Student: The target is a phage protein from bacteria, or possibly one domain of it: MELHELVIEMKLLERRLTLYEEKYGILSEDFYEALMAGKLSRFDEYDETRTDFTRWKGIYETWKRRKKEYDQKLKQQEITEVLRFQPAY

The starting nanobody, numbered sequentially along its chain, is: QVQLVESGGGLVQPGGSLRLSCVDSRSEFGGYILNWYRQAPGKERELVAALLGPIVTSYADSVKGRFTISRDNAKNTVYLQMRDLKPEDTAVYYCNLEPLVGNPAAPWGQGTQVTVSS

The two are predicted to dock like this:
Amino acid sequence: MELHELVIEMKLLERRLTLYEEKYGILSEDFYEALMAGKLSRFDEYDETRTDFTRWKGIYETWKRRKKEYDQKLKQQEITEVLRFQPAY
Amino acid sequence: QVQLVESGGGLVQPGGSLRLSCVDSRSEFGGYILNWYRQAPGKERELVAALLGPIVTSYADSVKGRFTISRDNAKNTVYLQMRDLKPEDTAVYYCNLEPLVGNPAAPWGQGTQVTVSS
Repeated sequence: MELHELVIEMKLLERRLTLYEEKYGILSEDFYEALMAGKLSRFDEYDETRTDFTRWKGIYETWKRRKKEYDQKLKQQEITEVLRFQPAY
Repeated sequence: QVQLVESGGGLVQPGGSLRLSCVDSRSEFGGYILNWYRQAPGKERELVAALLGPIVTSYADSVKGRFTISRDNAKNTVYLQMRDLKPEDTAVYYCNLEPLVGNPAAPWGQGTQVTVSS
């Protein structure tokens, strides 16, 4: 996936994350840490909340994978540009 | 350290109502799960009600439909409205602010006694 495609995908994911953050008043990183620590299981009773938390978790995990991929491609691009622009003299 | 002060307990007849309050010296409840626990003599402390963010609640099966957790951000106060009280609701009630992030021990206050007796 090209760098510009990663940026577009990450921004689309961020828009979806923002909707959950606004609904629940919690930033996605904090939600994810609390969820993975098992602090939110008492709230699984309602179908809407369970569905939202499952989707929110999946979107955030996908965003993190794309961020990693973006960072790796930037690092590789920097290495490639250093090799390509070697001084002639 | 967080300073939590519970109040509103007392002696009440079966079928009666009480509203418990919990005041936190801090100005915000953001970043916390707001909990009410209770402990009867010789029993383990049990979760009674919880509030996540502005709208998401959870209740123990034994209190559903009778108890309501809420908050008033302007007063930095968490409430537990108890209706249709039963003798088995007799306990010391504690509020607790549980951080979403990190694992600092949440201190317990002294609690407020609720006694339901004829």

Tutor: All structures and binding outcomes here are computed, not measured.

Student: The first variant changes the binder's Phe29 to Leu, Gly30 to Ala and Ser58 to Lys. The first two, in CDR1, make no steady target contact. Ser58, in CDR2, rests against the target's Arg42 and Phe43 and hydrogen-bonds to the Arg42 backbone. Is the binder improved?

Tutor: It appears so: predicted binding improves. Lys58 gives up the hydrogen bond, keeps the packing and forms a salt bridge with the target's Glu45, while Leu29 and Ala30 stay off the interface. The charge pair is a plausible cause, though not isolated. All three mutations enter the parent sequence, which changes only when a variant beats it.

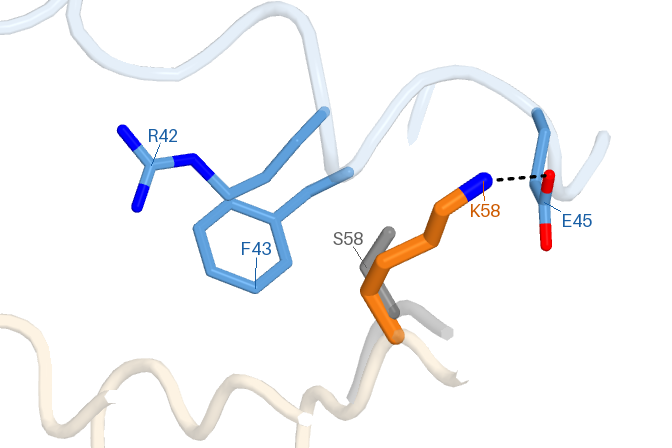
Ser58 to Lys near the target's Arg42, Phe43 and Glu45, with the old side chain gray, the new one orange and target residues blue. In every panel, a dashed line is a polar contact in that particular model; the text counts only contacts that most of the models share.

Student: How would you rate Leu34 to Ser? This CDR1 residue has no lasting contact with the target.

Tutor: Neutral, most likely, with predicted binding about the same. Ser34 makes no steady contact either, which probably explains it. The parent keeps Leu34.

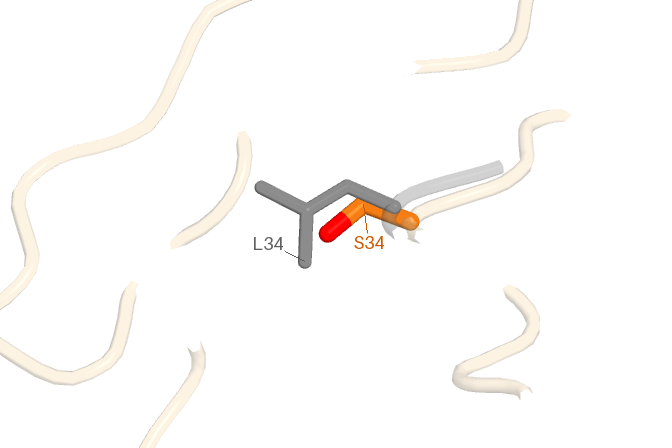
Leu34 to Ser, with no target residue close enough to draw.

Student: How do Leu51 to Met, Leu100 to Asp and Val101 to Asn alter the interaction? Leu51 grazes the target's Phe43. In CDR3, Leu100 lies against the target's Ile26 and Ala34, its backbone bonding to Lys39, and Val101 meets the target's Asp30 and Glu33.

Tutor: The predicted interaction is greatly diminished, and the binder has no reliable placement, so new contacts are unknown. Asp100 may be the problem, bringing charge to a nonpolar patch near acidic residues.

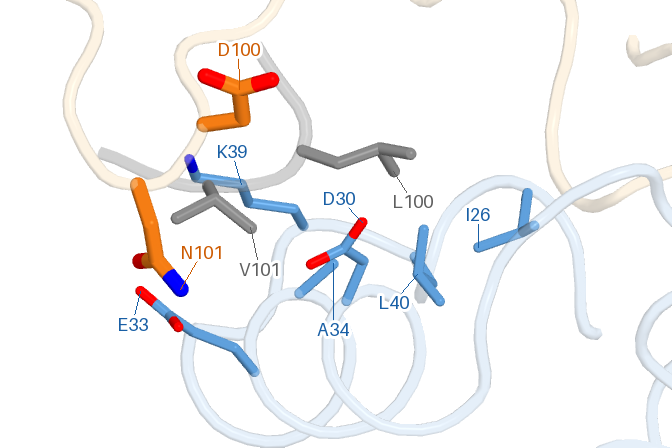
Leu100 to Asp and Val101 to Asn, overlaid on the parent's pose near the target's Ile26, Asp30, Glu33 and Ala34.

Student: How does recognition change with Ile33 to Phe, Lys58 to Asn and Pro99 to Tyr? Ile33 touches the target's Lys39 and Phe43, Lys58 pairs with its Glu45, and the Pro99 backbone hydrogen-bonds to its Lys39.

Tutor: Predicted recognition worsens sharply, leaving the binding position uncertain. Asn cannot form the salt bridge, and two added rings might crowd the interface, but these effects cannot be separated.

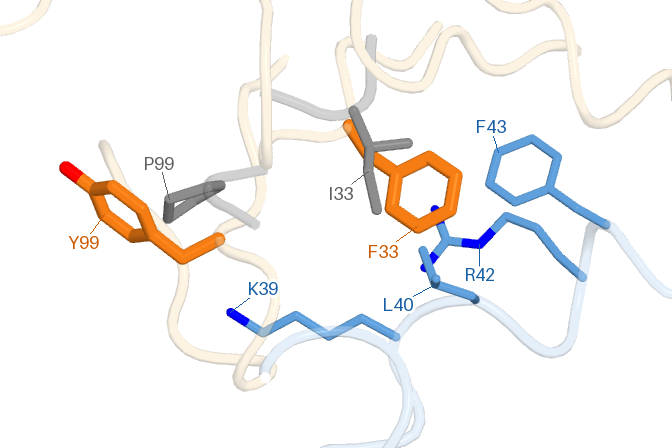
Ile33 to Phe and Pro99 to Tyr, overlaid on the parent's pose near the target's Lys39, Arg42 and Phe43.

Student: Would Ile33 to Val, Ile55 to Met and Val101 to Pro tighten or loosen the grip? On the target, Ile33 contacts Lys39 and Phe43, Ile55 contacts Lys23, and Val101 contacts Asp30 and Glu33.

Tutor: Loosen it greatly, by prediction, with no dependable complex. Proline could distort CDR3 where its backbone bonds to the target, though the other mutations may contribute.

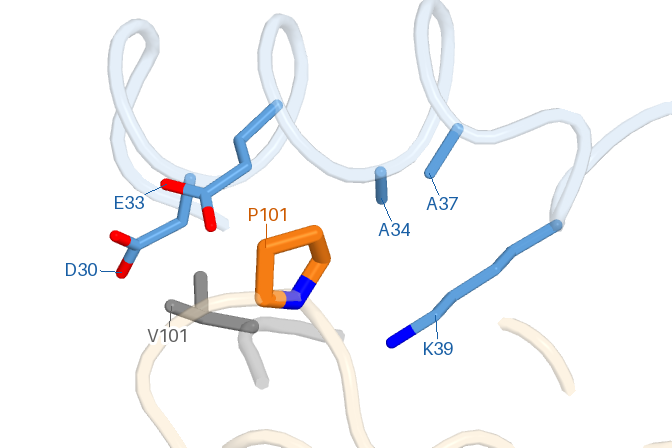
Val101 to Pro, overlaid on the parent's pose near the target's Asp30, Glu33 and Lys39.

Student: Is Val56 to Pro favourable? This CDR2 valine sits against the target's Tyr24 and Phe43.

Tutor: No, it is predicted to be very unfavourable, and the docking becomes uncertain. Valine suits an extended backbone and these aromatic neighbours. Proline removes a backbone NH and restricts the chain, probably reshaping CDR2.

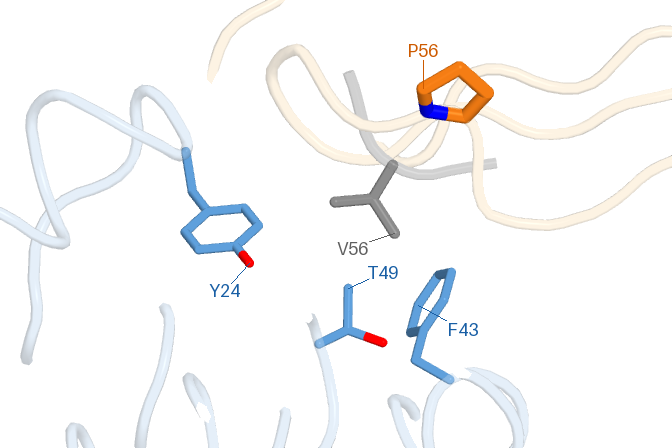
Val56 to Pro near the target's Tyr24, Phe43 and Thr49.

Student: Do Thr57 to Pro, Lys58 to Thr and Glu98 to Pro improve the binder? Thr57 brushes the target's Phe43 and Tyr46, while Lys58 and Glu98 form salt bridges with its Glu45 and Arg42, respectively.

Tutor: It appears not; predicted binding is far worse, without a convincing complex. Two charge pairs go and two prolines arrive, and either could be enough.

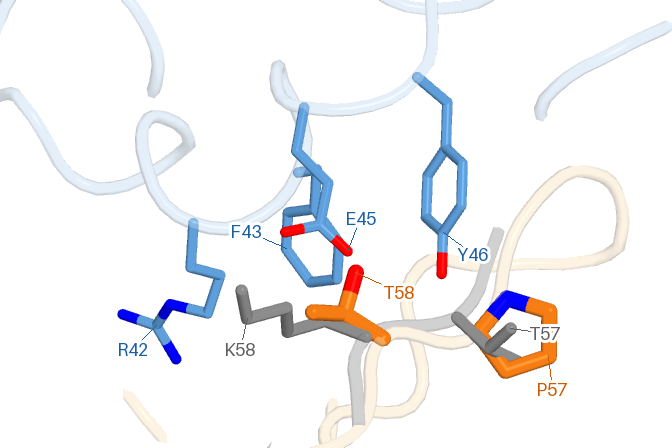
Lys58 to Thr and Thr57 to Pro, overlaid on the parent's pose near the target's Arg42, Phe43, Glu45 and Tyr46.

Student: How do you rate Pro99 to Asp alone? The proline's backbone hydrogen-bonds to the target's Lys39.

Tutor: Very harmful, most likely: the predicted binding mode becomes unreliable. Contacts alone don't explain this, since Asp has the same backbone carbonyl. Perhaps the proline ring holds CDR3 in shape.

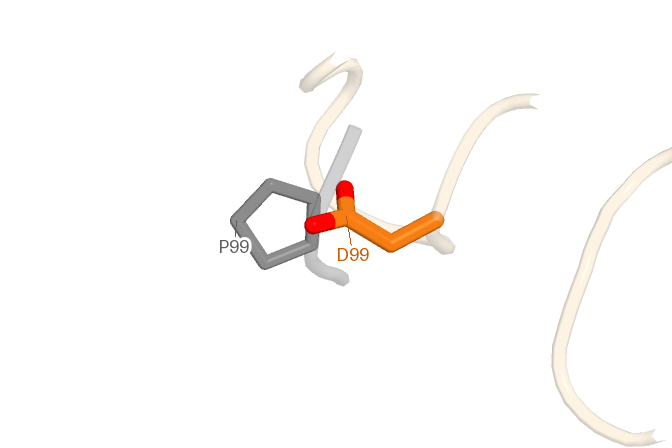
Pro99 to Asp, with no target residue near enough to show.

Student: What does Leu52 to Tyr do to the interaction? This CDR2 leucine nestles among the target's Ile26, Leu40, Phe43 and Phe53.

Tutor: The interaction is predicted to diminish greatly, with no trustworthy placement. Those target residues form a hydrophobic pocket, where tyrosine is probably too long and its hydroxyl poorly accommodated.

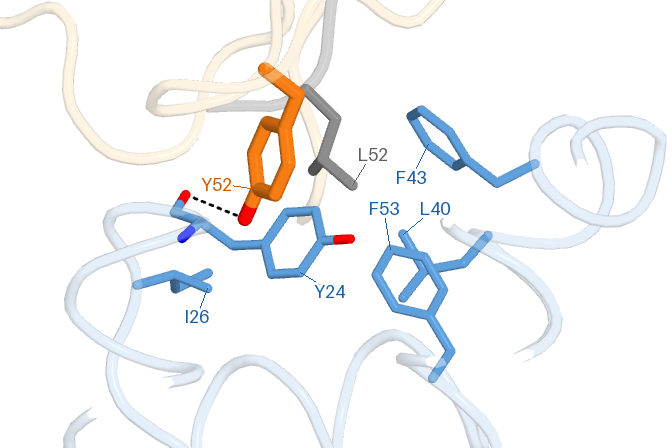
Leu52 to Tyr among the target's Ile26, Leu40, Phe43 and Phe53.

Student: How is recognition affected by Gly53 to Asp, Val56 to Asp and Leu100 to Thr? On the target, Gly53 skims Tyr24, Val56 meets Tyr24 and Phe43, and Leu100 meets Ile26, Ala34 and Lys39.

Tutor: It worsens severely in the prediction, and no clear arrangement emerges. Carboxylates beside aromatic rings and less nonpolar surface at binder position 100 could each weaken hydrophobic packing.

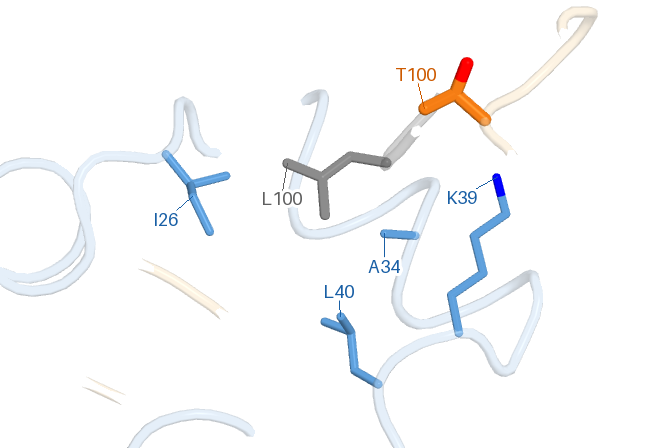
Leu100 to Thr, overlaid on the parent's pose near the target's Ile26, Ala34, Lys39 and Leu40.

Student: Would Lys58 to Ile tighten or loosen the grip? The lysine lies along the target's Arg42 and Phe43 and pairs with Glu45.

Tutor: It is expected to loosen it greatly, leaving the pose in doubt. Isoleucine can make neither lysine's salt bridge nor the original serine's side-chain hydrogen bond, so this spot seems to need a suitable polar group. Its branched shape may also fit poorly.

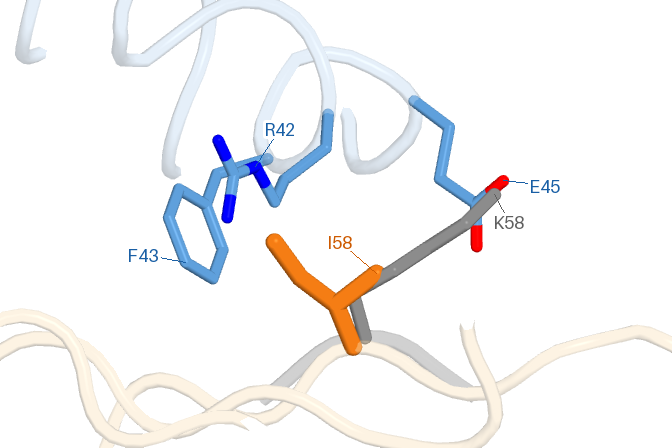
Lys58 to Ile, overlaid on the parent's pose near the target's Arg42, Phe43 and Glu45.

Student: Are Val56 to Tyr, Glu98 to Val and Val101 to Tyr favourable? On the target, Val56 touches Tyr24 and Phe43, Glu98 pairs with Arg42, and Val101 touches Asp30 and Glu33.

Tutor: No, strongly unfavourable by prediction, with no credible docking. The target's Arg42 loses its charged partner, and the tyrosines may be too bulky; which matters more is unresolved.

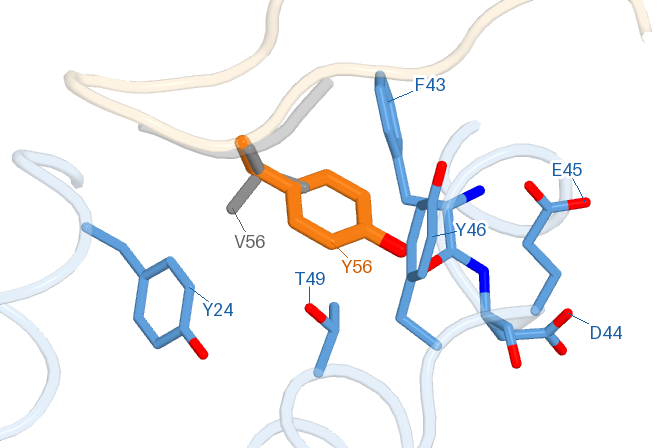
Val56 to Tyr, overlaid on the parent's pose near the target's Tyr24, Phe43 and Thr49.

Student: Is the binder improved by Ala50 to Pro, Val56 to Gln and Leu100 to Asn? Ala50 and Val56 both touch the target's Phe43, Val56 also its Tyr24, and Leu100 its Ile26, Ala34 and Lys39.

Tutor: It appears not; computed binding falls steeply and the placement is unclear. Polar amides replace two hydrophobic contacts, and proline may disturb the strand entering CDR2.

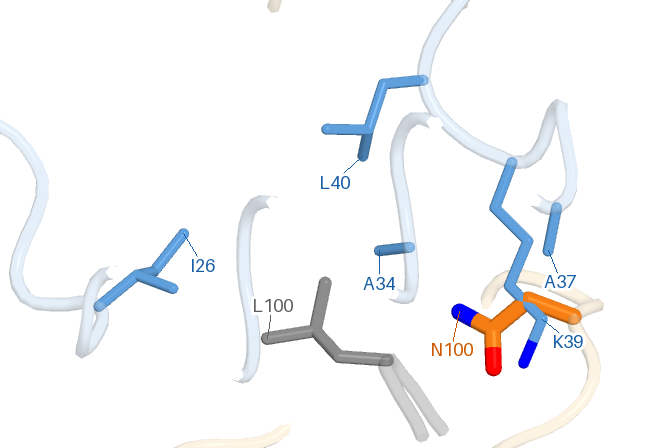
Leu100 to Asn, overlaid on the parent's pose near the target's Ile26, Ala34 and Lys39.

Student: How would you rate Asn35 to Met, Leu52 to Phe and Leu100 to Ile? Asn35 hydrogen-bonds to the target's Arg42, Leu52 fills the hydrophobic pocket, and Leu100 touches the target's Ile26, Ala34 and Lys39.

Tutor: Harmful, most likely: predicted binding is worse, though the complex holds. Phe52 keeps the pocket contacts. Ile100 retains the target's Ile26 and Lys39 but loses Ala34. Met35 only grazes the target's Arg42, and the binder's Lys58 stops packing against it. Poorer engagement of that arginine may explain part of the decline.

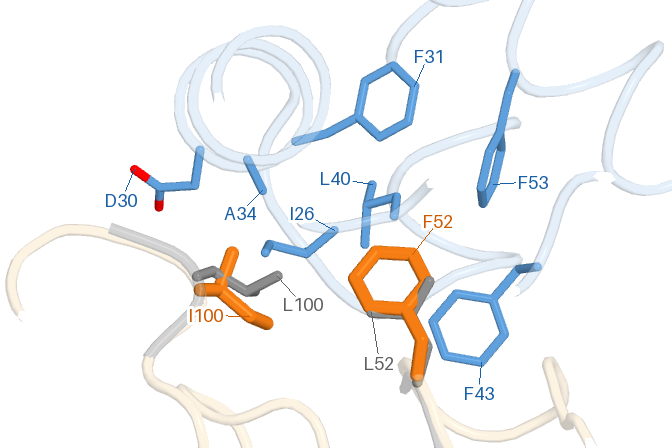
Leu52 to Phe and Leu100 to Ile near the target's Ile26, Ala34, Leu40, Phe43 and Phe53.

Student: How do Leu51 to Asp, Leu52 to Trp and Lys58 to Phe alter the interaction? Leu51 lightly touches the target's Phe43, Leu52 occupies the pocket, and Lys58 pairs with the target's Glu45.

Tutor: It is greatly diminished in the prediction, with no settled pose. Tryptophan may overfill the pocket, phenylalanine cannot form the salt bridge, and Asp51 might destabilise the binder's fold.

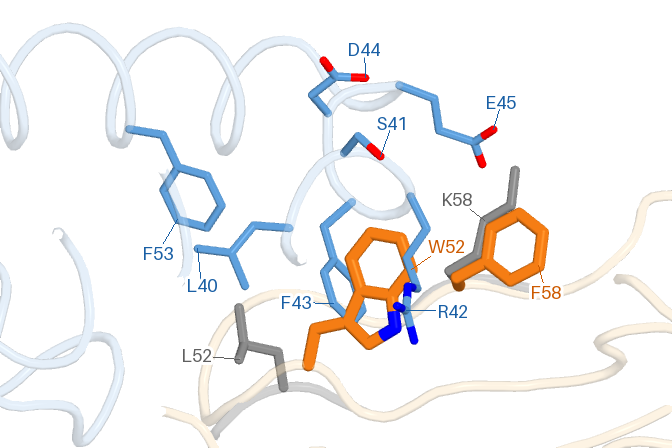
Leu52 to Trp and Lys58 to Phe, overlaid on the parent's pose near the target's Leu40, Phe43, Glu45 and Phe53.

Student: What happens to recognition with Ile33 to Val, Leu52 to Arg and Gly102 to Ala? Ile33 touches the target's Lys39 and Phe43, Leu52 sits in the pocket, and the Gly102 backbone bonds to the target's Lys39.

Tutor: Predicted recognition is far worse, and the binder cannot be placed with confidence. Burying arginine's charge in a hydrophobic pocket is a likely cause, though it is not tested alone.

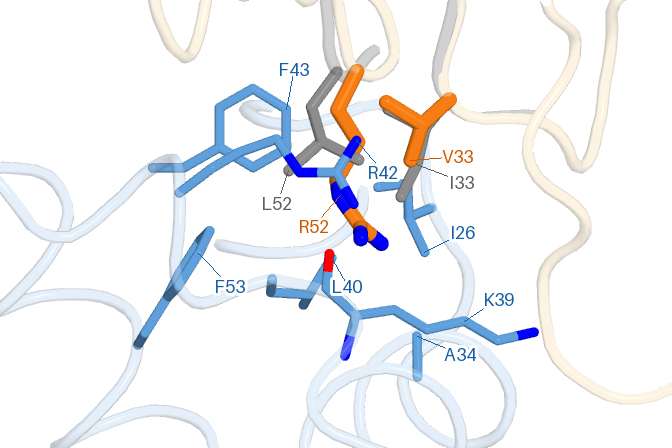
Leu52 to Arg and Ile33 to Val, overlaid on the parent's pose near the target's Ile26, Lys39, Leu40 and Phe43.

Student: Would Pro54 to Lys tighten or loosen the grip? This CDR2 proline rests on the target's Tyr24.

Tutor: Tighten it, according to the prediction. Lys54 hydrogen-bonds to the backbone of the target's Glu22, forms a backbone-to-backbone bond with Tyr24, and lies against Tyr24 and Gly25. The binder's Ile55 also gains contact with that tyrosine. Replacing proline frees a backbone NH and probably lets the loop settle closer. Lys54 joins the parent sequence.

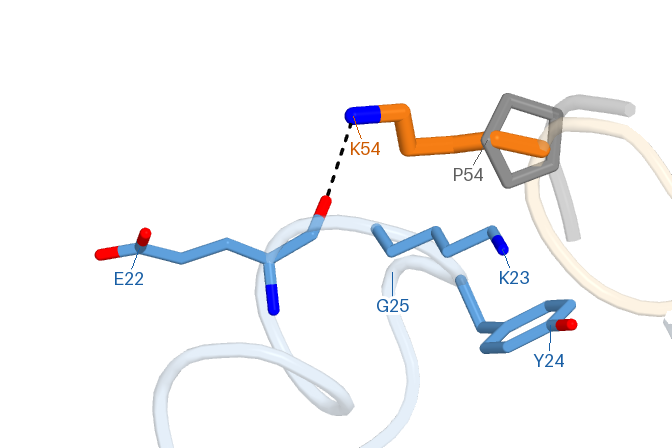
Pro54 to Lys beside the target's Glu22, Lys23, Tyr24 and Gly25.

Student: Are Ile33 to Thr, Lys54 to Glu and Glu98 to Leu favourable? On the target, Ile33 touches Lys39 and Phe43, Lys54 engages Glu22, Tyr24 and Gly25, and Glu98 pairs with Arg42.

Tutor: No, they are predicted to be highly unfavourable, with no reliable complex. Glu54 brings negative charge near the target's Glu22, Thr33 offers less nonpolar surface, and Leu98 cannot pair with arginine. The blame cannot be divided.

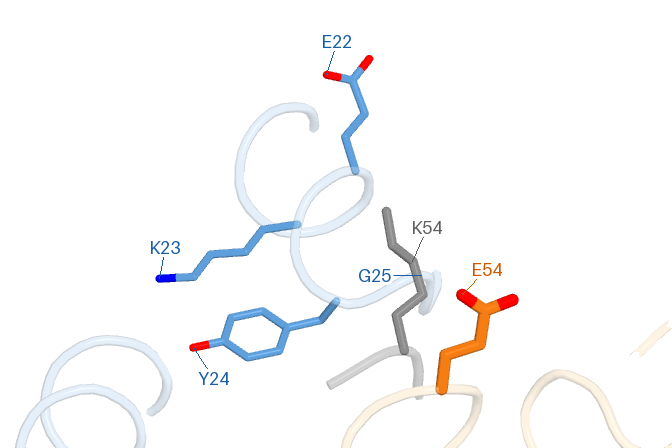
Lys54 to Glu, overlaid on the parent's pose beside the target's Glu22, Lys23, Tyr24 and Gly25.

Student: Which design is best overall?

Tutor: The one carrying Phe29 to Leu, Gly30 to Ala, Pro54 to Lys and Ser58 to Lys. Its predicted binding is far better than the start's, with moderate confidence in the interface: QVQLVESGGGLVQPGGSLRLSCVDSRSELAGYILNWYRQAPGKERELVAALLGKIVTKYADSVKGRFTISRDNAKNTVYLQMRDLKPEDTAVYYCNLEPLVGNPAAPWGQGTQVTVSS

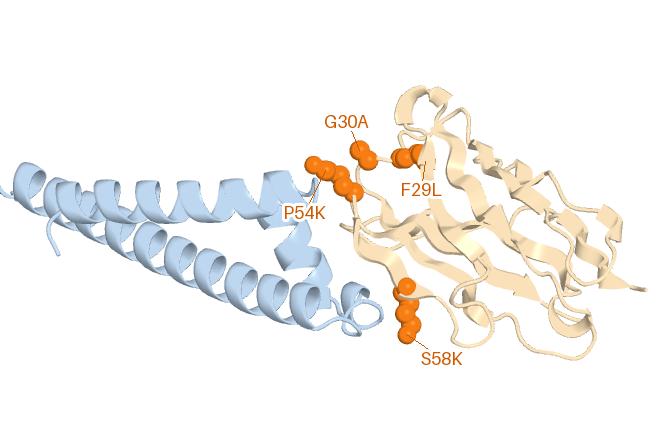
The final complex, with the target pale blue, the binder pale orange and side chains that differ from the start as orange spheres.

Student: What does this target want from a binder?

Tutor: The predictions favor compact nonpolar side chains at the centre: the binder's Leu52 in the pocket of the target's Ile26, Leu40, Phe43 and Phe53, with the binder's Ile33, Ala50 and Val56 also against Phe43.

Around that centre, they favor lysine at binder position 54 for the target's backbone at Glu22 and Tyr24, and at 58 for its Glu45, which also pairs with the binder's Lys64. The binder's Asn35 and Glu98 hold the target's Arg42. In CDR3, Pro99, Leu100 and Gly102 offer backbone bonds to the target's Lys39, while Leu100 and Val101 add packing.

The clearest things to avoid in the binder are tyrosine at 52, proline at 56, isoleucine at 58 and aspartate at 99. The predictions also discourage polar residues at 56 and 100, tryptophan or arginine at 52, and losing Glu98, though that evidence comes only from combined mutations.